# Mutating a minibinder against a ricin B lectin domain-containing protein from Polyporales

Target sequence: MASGFIDNGIYFIQNIGTGTVADLANGSSDNGTKVQGYSKRELNDPSASAQLWIITRVEHDEYTIRNANSCKYMDIKGGTTVDSTPVVACQGTGHRNQRWAIKRNDKKTAYVQCGEWQYVLLFVDSSETSNRHVCIDASYLDYGWGTENGTPMQIWAGIGPSTVHPLQLWHVVRA

Starting binder: NKEEDLNILLEFLDYYVRKEKKTGKLVKDPAKIFIKMLEKAGMVEILEKYGITYEELKKYKTFEEIKEYVLKVFSK

Modelled complex:
């Protein structure tokens, strides 16, 4: 439905579970640069562009997600979809391997106020049908829940848009 | 409903069971992590509804053991 699509624009991509945002490590333009969770910067911060993502709808519910600082595209390290595969930023290929489904979440959970929407970010290769969610890695943090700056963004299996898992849920916040 | 409640708890537990198996690493207090994750999701009331307490859950050393306990509770 048209109301479920994200308009082309520049956004913070903020994790529901951690409150951190998708951040290009050090704002680096190197191919394969880590995408990480990091404390949200104010727009007047010179480093804020590393946390700003140009989201462009390319067909139906598929998007490219491109860092405002480096102009590199959100991608997966090594092209594999196994659990724990890092999310990285790489030069544009024009291929479906840099396409993401950004889908409105089916569940309105108690941690989302009425009228707000949360989204799943799914890496969807045309040859695969499994849900590979962008997720903050929290498995090694006794107290942080993945809130530490530099915590990896990774692909993990999930149940799709009906998830209630806060580490796999995102606000897409227009800058 | 009971089936939906179980599926919610399993979504959280299966996520951490996969991480345990992938890494071979155990967290110090999986019960605390499980409960805090449910709190962040606004779903902690499910535990109270089925009489699942931290005092019982803290006896288990792995998320897999917690999952087994939860499955037993829901099998009644």
């Amino acid at each position: 439905m048209a109301s479920g699509f994200i308009d082309n624009g520049i956004y913070f991509i903020q994790n529901i579970g951690t409150g951190t945002v998708a951040d290009l490590a050090n704002g680096s333009s190197d191919n394969g640069t880590k995408v990480q969770g990091y404390s949200k910067r104010e727009l007047n911060d010179p480093s804020a562009s590393a946390q700003l993502w140009i989201i462009t709808r390319v067909e139906h519910d598929e998007y490219t997600i491109r860092n405002a600082n480096s102009c590199k595209y959100m991608d997966i390290k090594g092209g594999t979809t196994v659990d724990s595969t890092p999310v990285v930023a790489c030069q544009g290929t024009g291929h479906r391997n840099q396409r993401w489904a950004i889908k409105r979440n089916d569940k309105k959970t108690a941690y989302v106020q009425c009228g707000e929407w949360q989204y799943v970010l799914l890496f969807v290769d045309s040859s695969e049908t499994s849900n590979r969610h962008v997720c903050i890695d929290a498995s090694y943090l006794d107290y942080g829940w993945g809130t530490e700056n530099g915590t990896p963004m990774q692909i993990w299996a999930g149940i799709g848009p009906s998830t209630v898992h806060p580490l796999q849920l995102w606000h897409v916040v227009r800058a | 409903n009971k089936e939906e409640d179980l599926n919610i708890l399993l979504e959280f537990l299966d996520y951490y069971v996969r991480k345990e198996k992938k890494t071979g690493k155990l967290v110090k207090d999986p019960a605390k992590i499980f409960i805090k994750m449910l709190e962040k999701a606004g779903m902690v009331e499910i535990l109270e509804k089925y009489g699942i307490t931290y005092e019982e859950l803290k006896k288990y050393k792995t998320f897999e053991e917690i999952k087994e306990y939860v499955l037993k509770v829901f099998s009644k």

All structures and binding outcomes here are computed predictions, not measurements.

## Design 1: F12I/Y16D/K22H

In the binder's first helix, F12 rests on target V164, H165 and P166, and Y16 grazes target A138 and L167. Binder K22 touches target S84 and hydrogen-bonds to the D83 backbone.

Under F12I/Y16D/K22H, predicted affinity goes up, making this the current lead. I12 keeps target V164 and H165, while D16 brushes target Y140 and H165. H22 lies against target D83 and W156 and hydrogen-bonds to S84. A polar ring may suit that mixed patch, but no single mutation can take the credit.

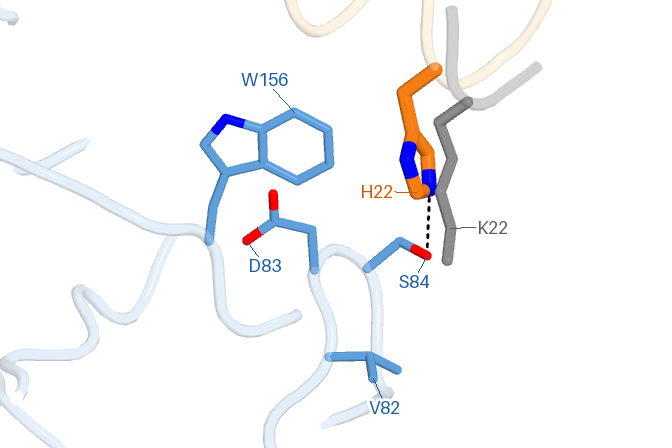
K22H beside target D83, S84 and W156, with the old side chain gray, the new one orange and target residues blue. Throughout, dashed lines are the polar contacts of just the one model drawn; the text goes by what most predictions agree on, which may be fewer bonds.

## Design 2: Y15F/K19F/H22K

Binder Y15 contacts target W156, H165, L167 and Q168. K19 forms a salt bridge with target D137, and H22 bonds to target S84.

With these mutations applied, predicted binding is reduced. All three new side chains touch target W156, but the bridge and bond disappear, suggesting that packing alone cannot replace them.

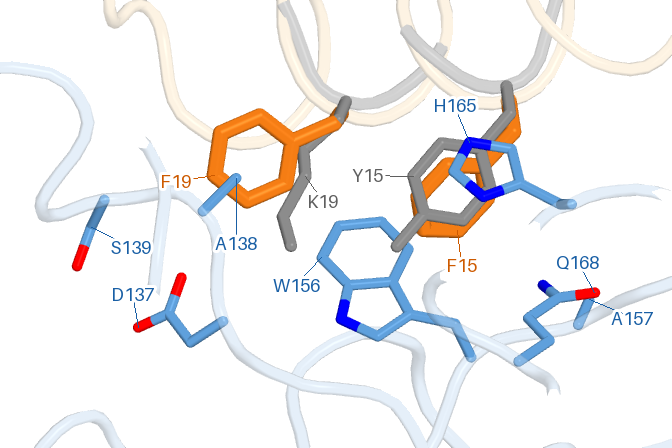
Y15F/K19F near target D137, W156 and H165.

## Design 3: K19R/I33E

Binder K19 pairs with target D137, while I33, in the second helix, lies against target Y140 and W145.

The sequence containing K19R/I33E is predicted to bind more loosely. R19 preserves the salt bridge, but E33 makes no lasting contact. The likelier cost is putting a carboxylate where a hydrophobic side chain met aromatic rings.

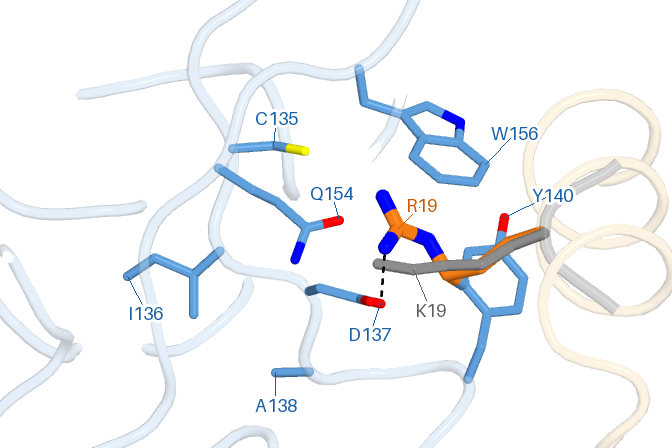
K19R near target D137 and W156.

## Design 4: E11D/Y15L

Binder E11 touches target I159 and hydrogen-bonds to T163 and the V164 backbone. One turn along, Y15 sits on target W156, H165, L167 and Q168.

The binder with E11D/Y15L is expected to bind more avidly than the current lead, and replaces it. D11 retains both hydrogen bonds, L15 gives up only target L167, and binder H22 gains a bond to the target D83 backbone. Smaller side chains may let the helix settle closer.

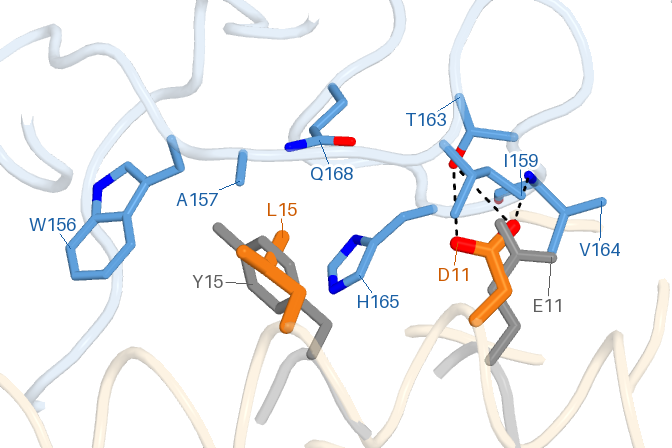
E11D/Y15L near target W156, T163, V164 and H165.

## Design 5: H22L/I33T/A41W

Binder H22 bonds to target D83 and S84. In the second helix, I33 touches target W145 and A41 touches target V164.

If these mutations are made, the binder is predicted to bind far worse. L22 loses the hydrogen bonds, and T33 trades target W145 for a bond to the Y143 backbone. W41 spreads across a patch including target Y111, Q118 and L169. Its bulk may unseat the binder, or the other losses may outweigh its new contacts.

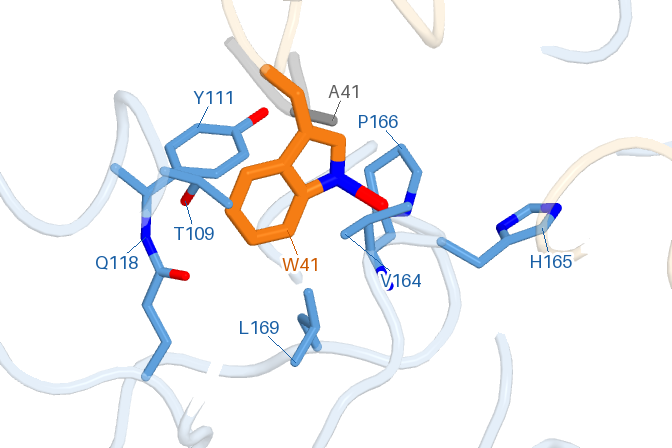
A41W among target Y111, Q118, V164 and L169.

## Design 6: E4D/I12V/K40E

Binder E4 forms a salt bridge with target K107, I12 meets target V164 and H165, and K40, in the second helix, lies along target G17 and P166.

Under E4D/I12V/K40E, computed affinity goes down. Contacts from these positions to target K107, V164 and G17 vanish. Reduced packing or the charge reversal could be responsible.

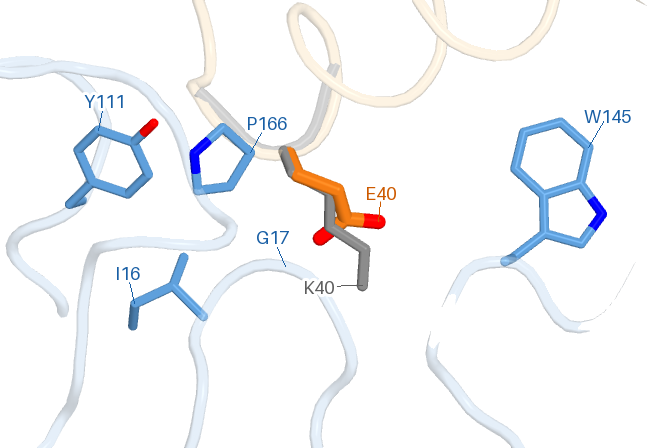
K40E near target G17 and P166.

## Design 7: D11S/I12V/L15F

Binder D11 bonds to target T163 and V164, I12 covers target V164 and H165, and L15 touches target W156, H165 and Q168.

With these mutations applied, modelled binding is weakened. F15 adds target C135, but S11 keeps only the backbone bond to target V164, and V12 only target H165. The hold on this loop probably suffers.

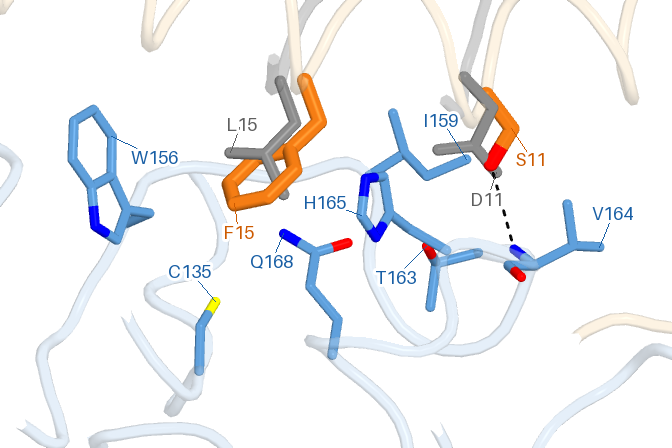
D11S/L15F near target C135, T163 and V164.

## Design 8: H22A/K25S

Binder H22 engages target D83, S84 and W156, whereas K25, in the following loop, has no stable partner.

The sequence containing H22A/K25S is predicted to bind about as tightly, and the lead stays. A22 retains only target W156, and S25 skims target D142. The histidine's hydrogen bonds seem dispensable, unless S25 compensates.

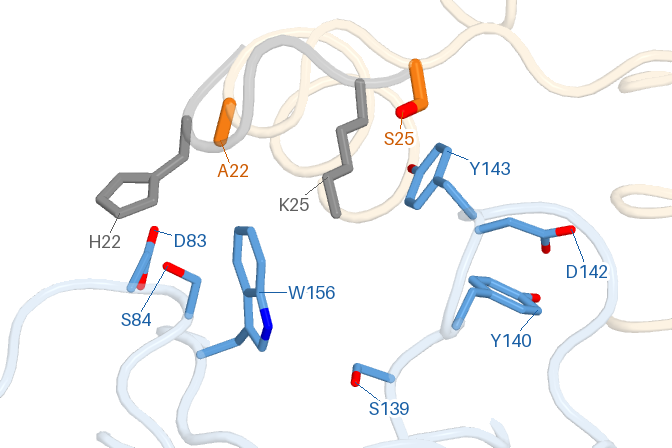
H22A/K25S near target D83, S84, D142 and W156.

## Design 9: E4D/I8V

Early in the first helix, binder E4 pairs with target K107 and I8 grazes target V164.

The binder with E4D/I8V is expected to bind about as avidly as the current lead, which is kept. V8 still grazes the target, and D4 loses the bridge. That peripheral charge pair apparently contributes little, which points to binder positions 12 or 40 in design 6.

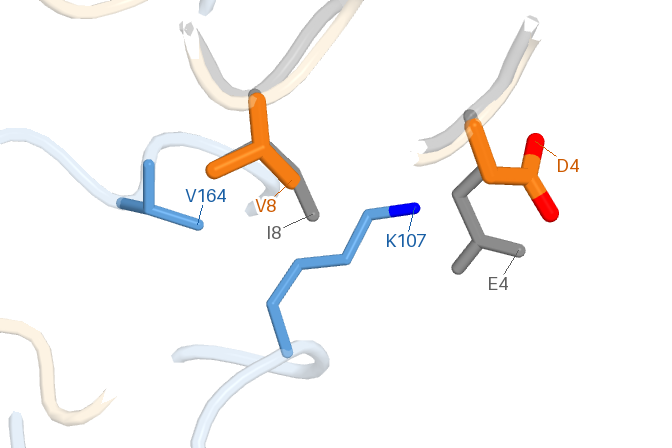
E4D/I8V near target K107 and V164.

## Design 10: I12F/K28E/K40M

Binder I12 contacts target V164 and H165, loop residue K28 touches target D142, and K40 touches target G17 and P166.

If these mutations are made, predicted binding is worse. F12 gains target P166, M40 loses it, and E28 leaves the interface. Repulsion between E28 and target D142 is plausible, though not isolated here.

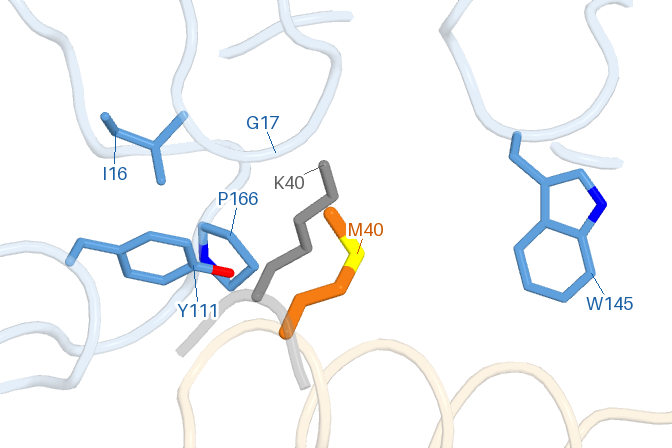
K40M near target G17 and P166.

## Design 11: I12L

Binder I12 rests against target V164 and H165.

Under I12L, predicted affinity holds steady, and the lead keeps isoleucine. Leucine makes the same contacts, so hydrophobic size may matter more here than branching.

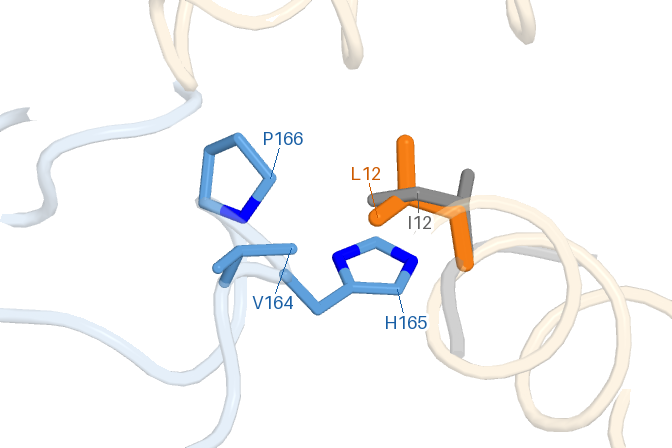
I12L beside target V164, H165 and P166.

## Design 12: I33M

In the current lead, binder I33 touches only target W145.

With I33M applied, predicted binding is enhanced, and this becomes the current lead. M33 reaches both target Y140 and W145. Elsewhere, binder K25 gains target D142 and binder L15 loses target W156. Methionine's flexible, polarizable side chain probably fits the aromatic rings better than branched isoleucine, short threonine or charged glutamate.

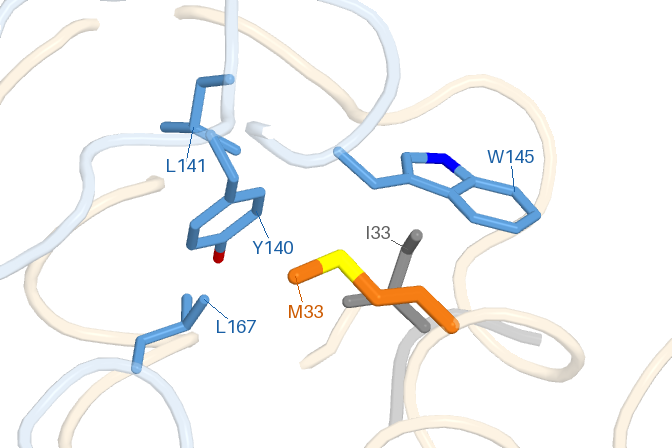
I33M beside target Y140 and W145.

## Design 13: D11E/L15Y/D16Y

These mutations restore starting residues. Binder D11 bonds to target T163 and V164, L15 touches target H165 and Q168, and D16 now hydrogen-bonds to target Y140 and H165.

The sequence containing D11E/L15Y/D16Y is predicted to bind far more loosely. E11 keeps its bonds and Y15 packs more broadly, but Y16 merely leans on target H165. Losing the aspartate's bonds while adding bulk to this helix face may explain the drop.

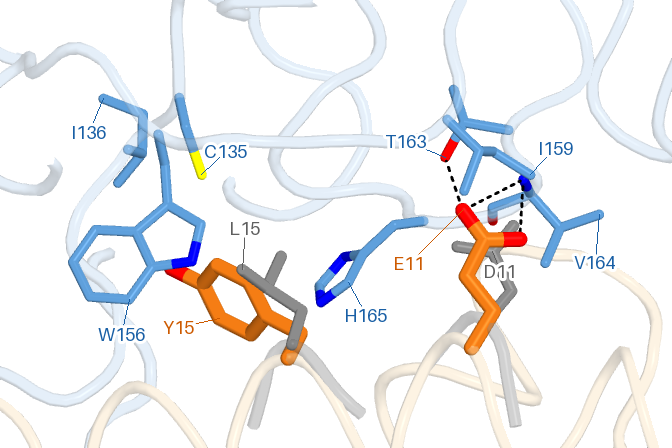
D11E/L15Y near target W156, T163 and H165.

## Design 14: M37Y

Binder M37, in the second helix, lies across target H165, P166 and L167.

The binder with M37Y is expected to bind about as avidly as the current lead, which stands. Tyrosine covers the same residues, suggesting room for a ring with similar reach.

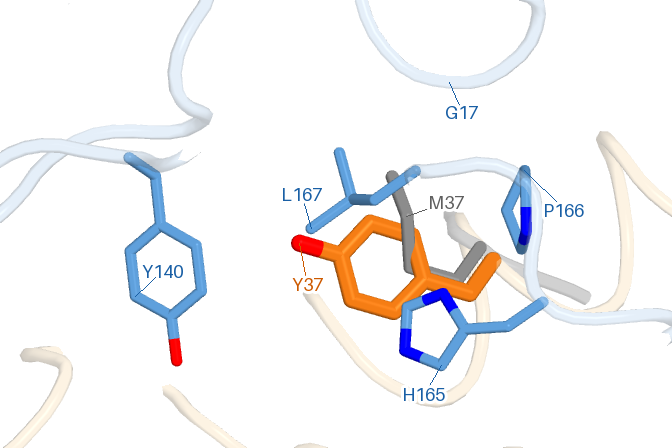
M37Y beside target H165, P166 and L167.

## Design 15: M37I

Binder M37, spanning target H165 to L167, now becomes isoleucine.

If M37I is made, the binder is predicted to bind worse. I37 touches target W145 and P166 but misses H165 and L167. Unlike methionine or tyrosine, this short, beta-branched side chain seems unable to span the loop.

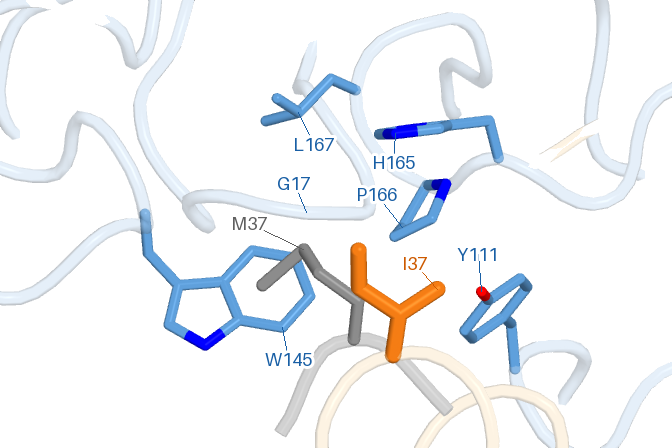
M37I near target W145, H165, P166 and L167.

## Design 16: T23M/A41Q

Binder T23, late in the first helix, contacts target L141 and W156, while A41 only brushes target V164 and P166.

Under T23M/A41Q, computed affinity is essentially unchanged, and neither mutation is kept. Q41 adds hydrogen bonds to target K108, Q118 and V164, but M23 loses target L141 and binder K25 loses its salt bridge to target D142. Gains and losses may cancel.

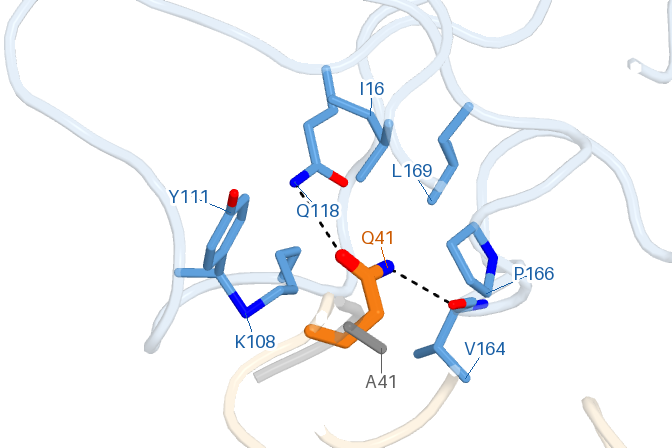
A41Q near target K108, Q118 and V164.

## Design 17: K40M

Binder K40 lies along target G17 and P166.

With K40M applied alone, predicted binding is reduced. M40 touches the same residues, so local contacts do not explain the result. Binder D16 loses its bond to target Y140, hinting at an indirect effect.

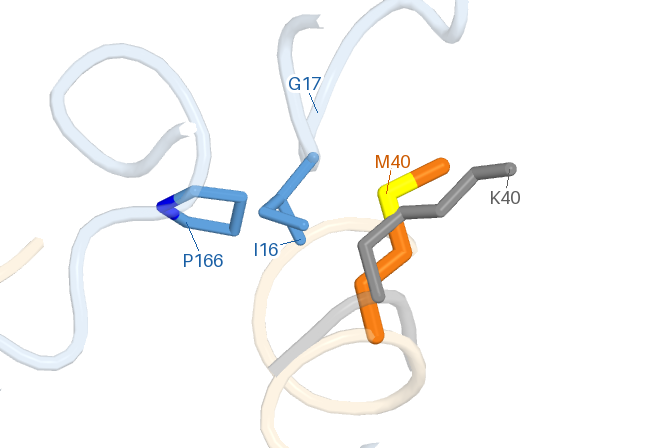
K40M beside target I16, G17 and P166.

## What this target wants from a binder

The overall best is design 12, which carries E11D/F12I/Y15L/Y16D/K22H/I33M. It is predicted to bind far better than the starting binder, with a confidently modelled interface.

Final binder: NKEEDLNILLDILDLDVRKEKHTGKLVKDPAKMFIKMLEKAGMVEILEKYGITYEELKKYKTFEEIKEYVLKVFSK

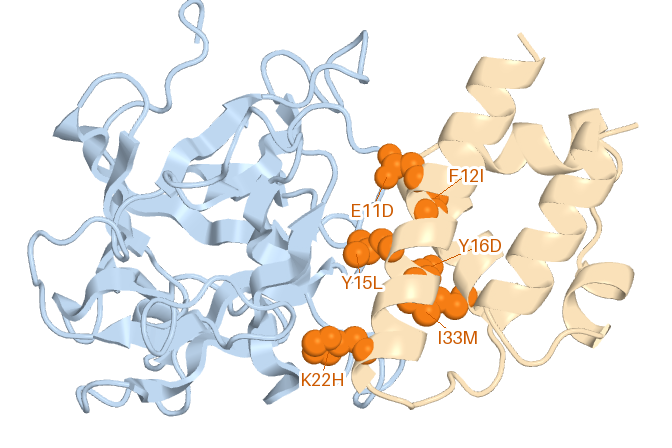
The final complex, with the target pale blue, the binder pale orange and the mutated side chains as orange spheres.

Along the binder's first helix, the predictions favor compact side chains: aspartate at 11 for target T163 and V164, aspartate at 16 for target Y140 and H165, isoleucine or leucine at 12, and leucine at 15. Lysine at 19 supplies a salt bridge to target D137. Most of these preferences are inferred from combined mutations.

On the second helix, single mutations give firmer evidence. The predictions favor methionine at 33 against target Y140 and W145, methionine or tyrosine at 37 across target H165 to L167, and lysine at 40.

Binder positions 4, 8 and 22 appear more forgiving. The predictions disfavor isoleucine at 37 and methionine at 40 and, less certainly, aromatic residues at 15, 16 and 19, valine at 12, polar residues at 33, and tryptophan at 41.